The target is an HTH asnC-type domain-containing protein from Bacteroidota.

Target sequence: MDKLDQTDRKILQLLQQDCRITIKELSEKLYLSNTPVYERVKKLERNGIIKNYVAVLDPEKIDKSMVVFISVSITKHTRDVVEQLRNDALALPEVMEFYITSGSFDAMMKIMVKDMHAFQFFLQEKLSTLEYITRFNSTFVISSSDKIGYDL

Starting nanobody, numbered sequentially rather than by an antibody scheme: QVQLVESGGGSAQPGGSLRLSCAVSGSLSNFLRMGWFRQAPGKQRELVARIFSGRGRTNYADSVKGRFTISRDNGWNTVYLQSNSLKPEDSAVYYCNVLALGSSGKDGRDYWGQGTQVTVSS

Modelled complex:
Amino acid sequence: MDKLDQTDRKILQLLQQDCRITIKELSEKLYLSNTPVYERVKKLERNGIIKNYVAVLDPEKIDKSMVVFISVSITKHTRDVVEQLRNDALALPEVMEFYITSGSFDAMMKIMVKDMHAFQFFLQEKLSTLEYITRFNSTFVISSSDKIGYDL
Amino acid sequence: QVQLVESGGGSAQPGGSLRLSCAVSGSLSNFLRMGWFRQAPGKQRELVARIFSGRGRTNYADSVKGRFTISRDNGWNTVYLQSNSLKPEDSAVYYCNVLALGSSGKDGRDYWGQGTQVTVSS
């Protein structure tokens, strides 16, 4: 895999700020013609350095303003059971992220729901169906800050 | 602390019935699922029946389908196992199991009773 050069890094920084930037605008900011800029962007996509282009939504405006991290323990600490837990958890629409962890718990998941009532419904109707779970701990997010984009 | 107490075990004849009860006490807020497990001498503990919260979905071991019925009383924190058409192979210690939230409403864990003996004559 080739190392990212400085032009590639600049393209990625600009795309992370606004991925609707045109090849023309990129070319102007980079002081390059359109064709080599286009080819670099396509190479970054083919190599999987750019994985996807998606809209970033405001969770509060789509009724997903409550974030809860759930750490879980399971009955059998085997790779098969952990993989089954991962697949079952990610099939639930409220589960946004899933992590295999070390320490007191075996996995952690990020849940996004509208409010506490929706979270209790999720526990009763959905989490309860994950039969391998023997213990869990909920950490409710009071406030959060995020940063979009990597420093390159 | 949280305590699960099974009752209703004992001896039965083949074809007879027993109703097992599990009273749950302590600082629990919600039940997420409840179940009965059993363990015969020299064997591993096995699921008999489970009821999930919400819409009350149930799951039964194949060996007891049609003969056993699990139910619960939401207001009394009790789970029942109605065990009909008993067979000698149903003889085992029956354990109550509950996955429930603690008083904070944030943490859940499995709780187990000490078990009640069911003996069906051969």
């Amino acid at each position: 895999m080739d190392k990212l050069d400085q032009t590639d890094r600049k393209i990625l920084q600009l795309l992370q700020q606004d991925c609707r930037i045109t090849i023309k605008e990129l070319s102007e900011k980079l002081y390059l013609s359109n064709t080599p800029v286009y080819e670099r962007v396509k190479k970054l996509e083919r190599n999987g350095i750019i994985k996807n282009y998606v809209a970033v939504l405001d969770p509060e405006k789509i009724d997903k303003s409550m974030v809860v991290f759930i750490s879980v323990s399971i009955t059998k600490h085997t790779r098969d059971v952990v993989e089954q837990l991962r697949n079952d958890a990610l099939a639930l629409p409220e589960v946004m992220e899933f992590y295999i962890t070390s320490g007191s718990f075996d996995a952690m998941m990020k849940i996004m729901v509208k409010d506490m009532h929706a979270f209790q419904f999720f526990l009763q109707e959905k989490l309860s169906t994950l039969e391998y779970i023997t213990r869990f701990n909920s950490t409710f997010v009071i406030s959060s800050s995020d940063k979009i984009g990597y420093d390159l | 602390q949280v305590q699960l107490v099974e009752s209703g075990g004992g001896s039965a004849q083949p074809g007879g019935s027993l109703r097992l009860s599990c009273a749950v006490s302590g600082s629990l807020s919600n039940f997420l699922r409840m179940g009965w497990f059993r363990q015969a001498p020299g064997k591993q503990r096995e699921l008999v029946a489970r009821i999930f919260s919400g819409r009350g979905r149930t799951n039964y071991a194949d060996s007891v389908k049609g003969r056993f019925t699990i139910s619960r009383d939401n207001g009394w924190n009790t789970v029942y196992l109605q065990s009909n058409s008993l067979k000698p192979e149903d003889s085992a210690v029956y354990y109550c199991n509950v996955l429930a939230l603690g008083s904070s409403g944030k943490d859940g864990r499995d709780y187990w009773g000490q078990g009640t003996q069911v003996t069906v004559s051969s």

All structures and binding effects here are model predictions, and experiments might show something different.

## Candidate 1: CDR2 and CDR3 together

The nanobody receives Ser53Asn/Leu101Met/Asp107Tyr/Asp110Tyr. In the parent, Ser53 grazes target Gln124, Leu101 rests against target Phe136, Asp107 hydrogen-bonds to target Asn137, and Asp110 pairs backbones with target Thr134.

Predicted affinity falls sharply. No reliable pose emerges, so contacts cannot tell us which edit is responsible.

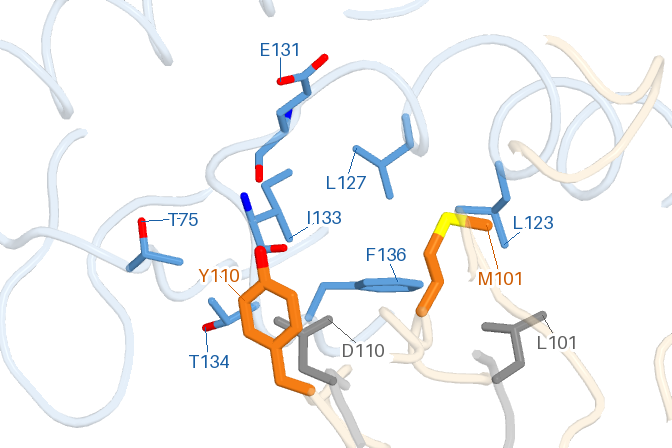
Asp110Tyr and Leu101Met laid onto the parent's pose near target Thr134 and Phe136, with old side chains gray, new ones orange and target residues blue. Only one of the repeated predictions is pictured each time, with dashes for its possible hydrogen bonds; the discussion ignores those that don't recur across predictions.

## Candidate 2: three leucines and a lysine

Leu32Met/Leu99Met/Leu101Pro/Lys106Ala replaces binder Leu32 and Leu101, which both touch target Phe136, and Leu99, which skims target Ile133 and Thr134. Binder Lys106 bonds through its backbone to target Ser138 and leans on target Phe140.

The modelled interface deteriorates. Both methionines reach target Phe136, but the proline and alanine find no lasting partner. Losing those CDR3 contacts probably outweighs any gain.

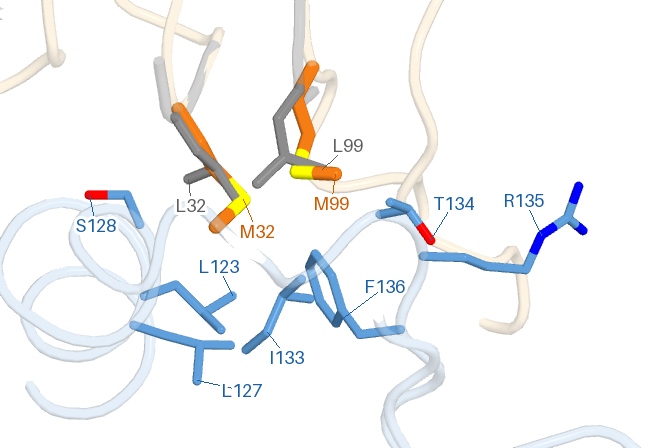
Leu32Met and Leu99Met beside target Leu127, Ile133 and Phe136.

## Candidate 3: glycine at 107

Asp107Gly removes a binder side chain that both lies against target Asn137 and hydrogen-bonds to it.

This is predicted to weaken binding. Glycine only brushes the target strand, suggesting that the aspartate's contacts matter, though a floppier loop could also contribute.

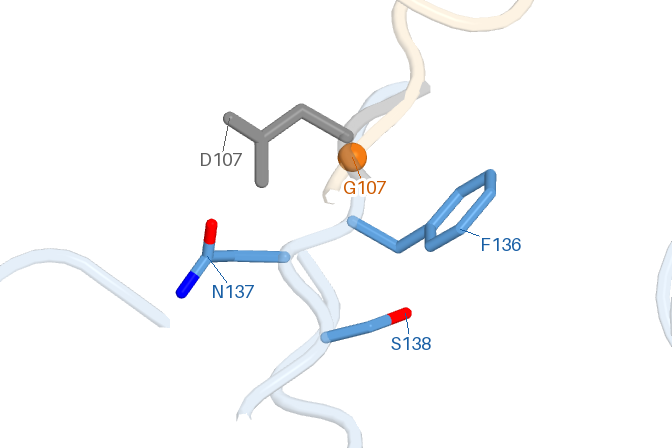
Asp107Gly beside target Phe136, Asn137 and Ser138.

## Candidate 4: two amides and a ring

In Ser53Asn/Arg57Gln/Leu101Phe, the outgoing arginine forms a salt bridge and a hydrogen bond with target Glu125. The serine lies near target Gln124, and the leucine on target Phe136.

The candidate comes out behind in the prediction. Binder Gln57 has no steady contact, Phe101 meets target Leu92 and Lys126, and unedited Arg50 loses its salt bridge to target Glu131. The whole nanobody appears to have shifted.

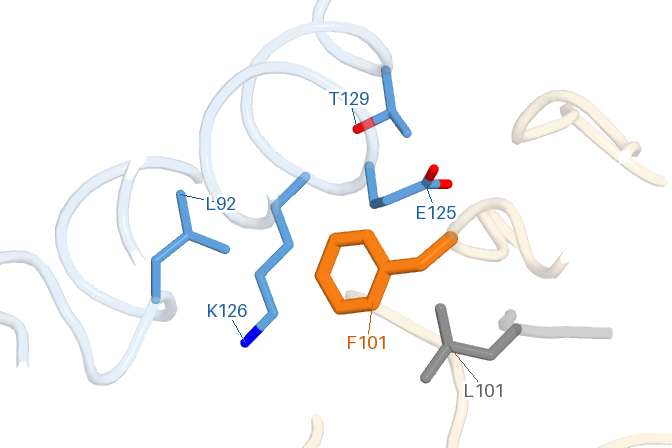
Leu101Phe near target Leu92 and Lys126, with the parent laid onto the new pose.

## Candidate 5: three charged positions

Arg57Lys/Asp107Tyr/Arg109His changes the binder's partners for target Glu125, Asn137 and Arg135, respectively.

The set is predicted to destabilize the complex, and its pose is too uncertain to read. Losing Asp107 may contribute, as candidate 3 suggests.

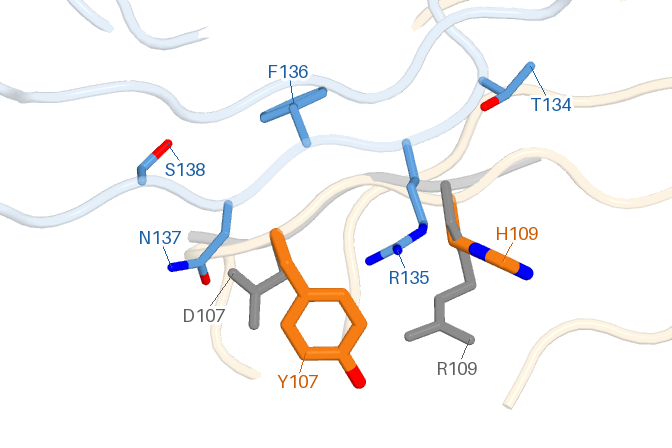
Asp107Tyr and Arg109His near target Arg135 and Asn137.

## Candidate 6: tyrosine at 109

Arg109Tyr replaces a binder arginine that lies against target Arg135.

Predicted affinity holds about level, and the starting design remains the parent. Tyrosine touches the same residue, so removing a like-charge pairing apparently buys little here.

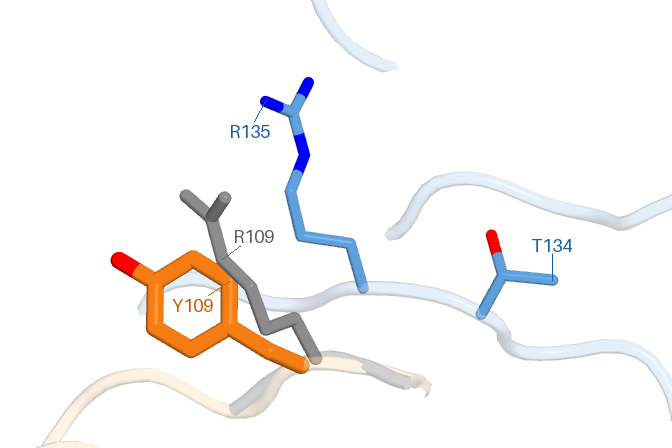
Arg109Tyr beside target Thr134 and Arg135.

## Candidate 7: phenylalanine at 99

Leu99Phe enlarges a binder side chain that only just reaches target Ile133 and Thr134.

The modelled interface improves, and this becomes the parent. The ring settles against target Thr134 and Phe136, probably filling space along the strand that leucine leaves open.

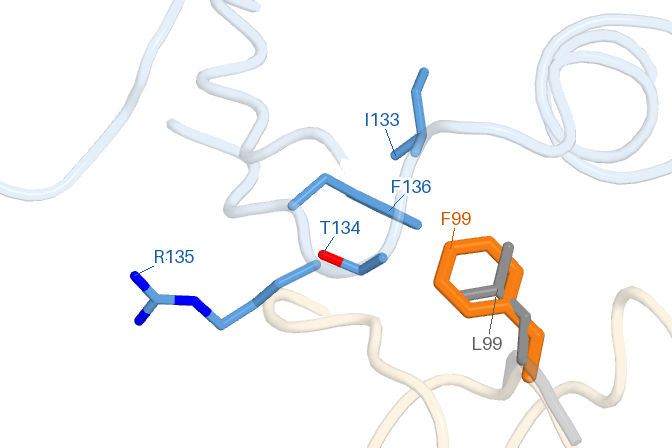
Leu99Phe beside target Ile133, Thr134 and Phe136.

## Candidate 8: valine at 106

Lys106Val changes a binder residue that, in this parent, holds target Ser138 only through its backbone.

Predicted binding is essentially unchanged, and the edit is not kept. Valine touches target Phe119, Ser138 and Phe140 and retains a hydrogen bond to the serine, but the backbone-to-backbone pairing goes. Gain and loss may cancel.

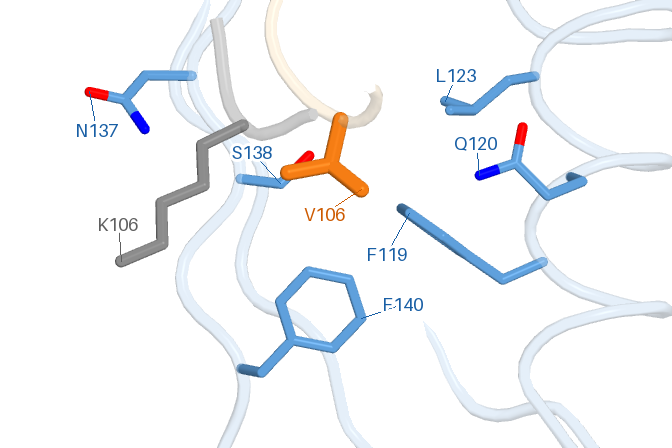
Lys106Val among target Phe119, Ser138 and Phe140.

## Candidate 9: two glycines and two charges

Next is Gly54Ala/Lys106Val/Gly108Ala/Asp110Glu. Binder Gly54 grazes target Gln124 and Glu125, while the other three pair backbones with target Ser138, Phe136 and Thr134, respectively.

Predicted affinity rises, and all four edits carry forward. Binder Ala54 meets target Glu125, Ala108 adds packing against target Phe136 while keeping its backbone bond, and Glu110 behaves like the aspartate. Binder Val106 nestles among target Phe119, Leu123 and Phe140. Added nonpolar contact is a plausible cause, though valine alone was neutral and no single edit can take the credit.

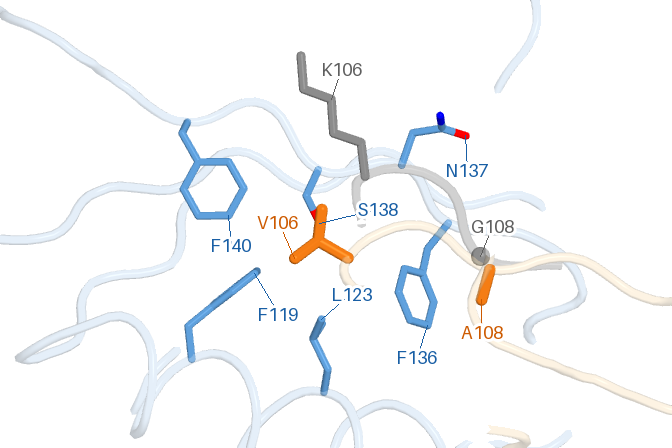
Lys106Val and Gly108Ala against target Phe119, Leu123, Phe136 and Phe140.

## Candidate 10: tyrosine at 106

Val106Tyr puts a ring where the binder's valine touches target Phe119, Leu123, Ser138 and Phe140.

The prediction is roughly a tie, so valine stays. Tyrosine reaches target Met116 and keeps Phe140 but leaves Phe119 and Leu123, apparently an even trade.

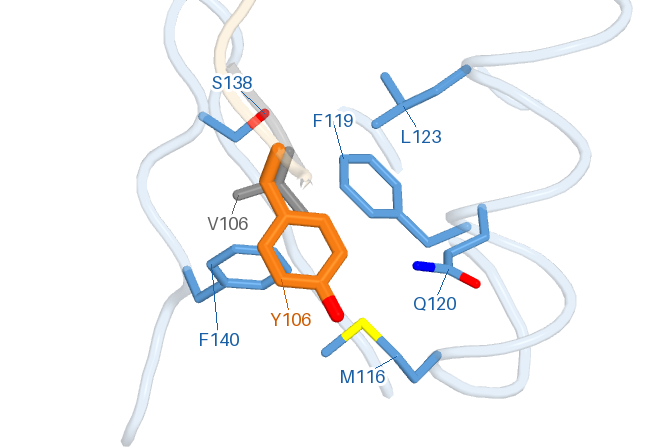
Val106Tyr near target Met116, Phe119, Leu123 and Phe140.

## Candidate 11: a shift in charge

Arg55Asp/Gly102Asp/Arg109Tyr alters three loosely engaged binder residues. Arg55 now just brushes target Glu125, Gly102 has no regular partner, and Arg109 skims target Thr134 and Arg135.

The trio is predicted to strengthen binding and becomes the parent. Binder Tyr109 lies on target Arg135, and both it and Asp107 gain hydrogen bonds to target Asn137. Neither new aspartate makes steady contact. Since Arg109Tyr alone was neutral earlier, the benefit may depend on the altered loop or the more negative charge.

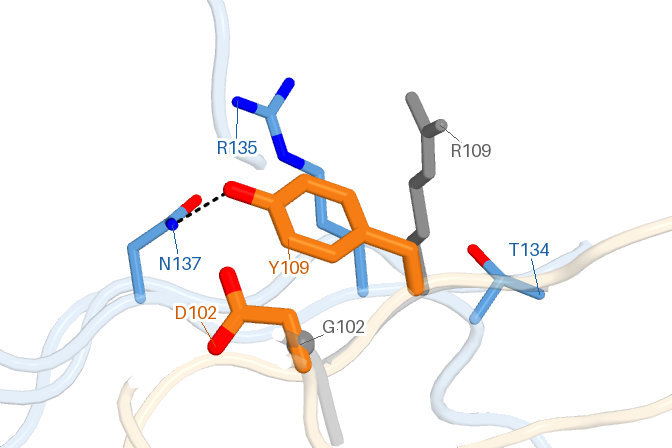
Arg109Tyr and Gly102Asp with target Thr134, Arg135 and Asn137.

## Candidate 12: leucine at 108

Ala108Leu enlarges the binder alanine that touches target Phe136 and pairs with its backbone.

The modelled interface deteriorates badly. Leucine keeps those contacts and adds target Arg135, but binder Phe99 loses target Ile133 and Arg135, and binder Asn30 loses its bond to target Gln124. The extra bulk probably displaces its neighbours.

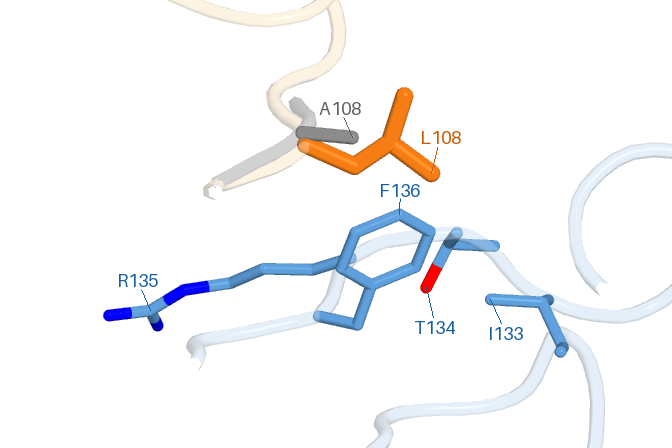
Ala108Leu beside target Ile133, Arg135 and Phe136.

## Candidate 13: shorter side chains

Asn30Ser/Arg33Lys/Leu101Gly/Asp107Gly spans CDR1 and CDR3. Binder Asn30 bonds to target Gln124, and Arg33 to the backbone of target Glu131 and Ile133. Binder Leu101 covers target Gln124 and Phe136, while Asp107 bonds to target Asn137 and Ser138.

This candidate comes out far behind in the prediction, with no dependable pose. Trimming so many contacting side chains is a likely cause, but their effects cannot be separated.

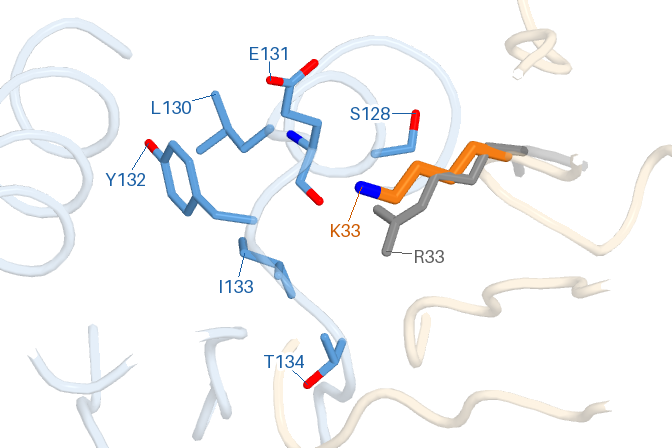
Arg33Lys laid onto the parent's pose near target Glu131 and Ile133.

## Candidate 14: beta-branched side chains

Asn30Thr/Arg33Val/Leu101Val revisits the binder's asparagine at target Gln124, its arginine at the backbone of target Glu131 and Ile133, and its leucine on target Phe136.

Predicted affinity falls steeply. Threonine preserves the hydrogen bond, but both valines hardly reach the target. Valine's side chain cannot replace arginine's hydrogen bonds, which may explain part of the drop.

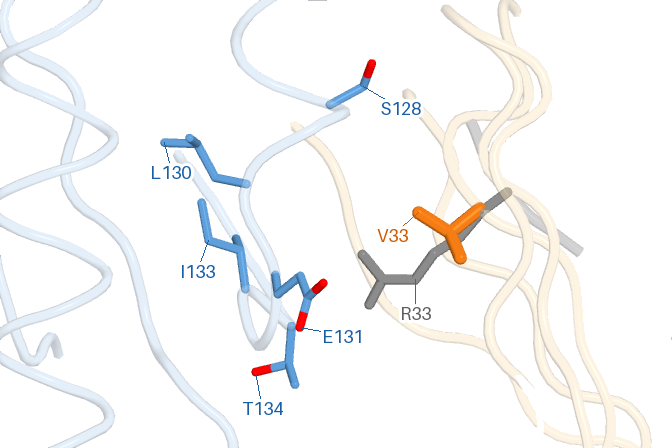
Arg33Val near target Ser128, Glu131 and Ile133.

## Candidate 15: along the strand

Ala54Gly/Asp107Lys/Tyr109Thr/Glu110Ser changes the binder's alanine on target Glu125 and three residues lining the target strand from Thr134 to Ser138.

The edits are predicted to destabilize the complex greatly. Binder Lys107 still touches target Asn137 but loses the hydrogen bonds, Ser110 keeps only its backbone bond, and Gly54 and Thr109 make glancing contact. Backbone pairing seems to need side-chain support.

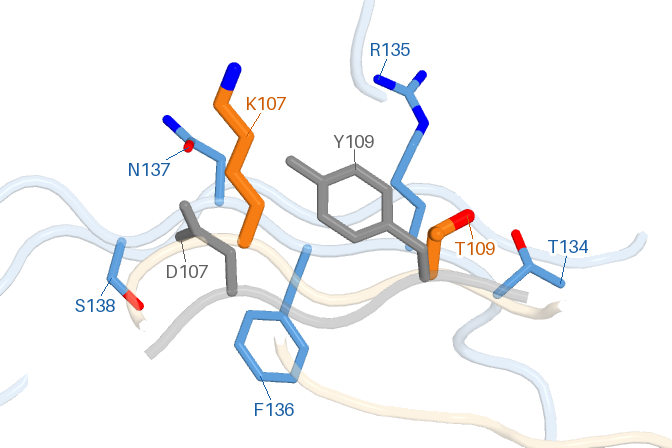
Asp107Lys and Tyr109Thr beside target Arg135, Asn137 and Ser138.

## What this target wants

The best design is candidate 11, which comes out far ahead of the start in the prediction. It carries Gly54Ala/Arg55Asp/Leu99Phe/Gly102Asp/Lys106Val/Gly108Ala/Arg109Tyr/Asp110Glu.

Final sequence: QVQLVESGGGSAQPGGSLRLSCAVSGSLSNFLRMGWFRQAPGKQRELVARIFSADGRTNYADSVKGRFTISRDNGWNTVYLQSNSLKPEDSAVYYCNVFALDSSGVDAYEYWGQGTQVTVSS

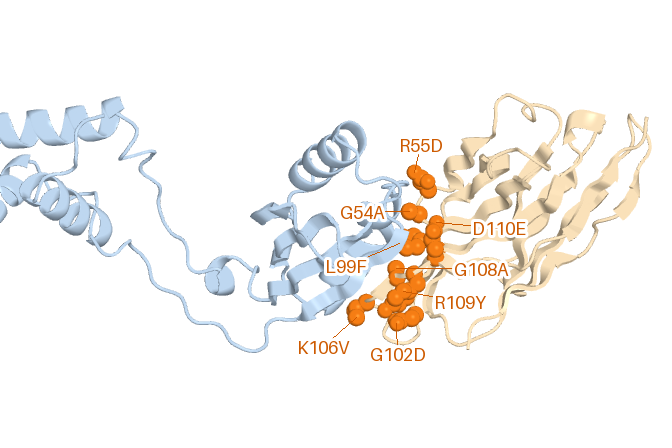
The final complex, with the target pale blue, the binder pale orange and side chains that differ from the start as orange spheres.

The predictions favor a CDR3 that runs along the target strand from Thr134 to Ser138, held by backbone hydrogen bonds from binder positions 106, 108 and 110. Around target Phe136, they favor a nonpolar cluster: phenylalanine at binder position 99, leucines at 32 and 101, and a small residue at 108. Target Asn137 takes polar partners, binder Asp107 and Tyr109. Position 106 is more forgiving, with lysine, valine and tyrosine faring similarly in single edits.

Elsewhere, the favored design keeps binder Arg33 bonded to the target backbone and Arg50 salt-bridged to target Glu131. Binder Asn30, Phe52, Ala54 and Arg57 line the target helix from Gln124 to Thr129.

The clearest things to avoid, each tested alone, are leucine's bulk at 108 and glycine at 107. Replacing Arg33 or Leu101 also looks risky in the predictions, although that evidence comes only from combined edits.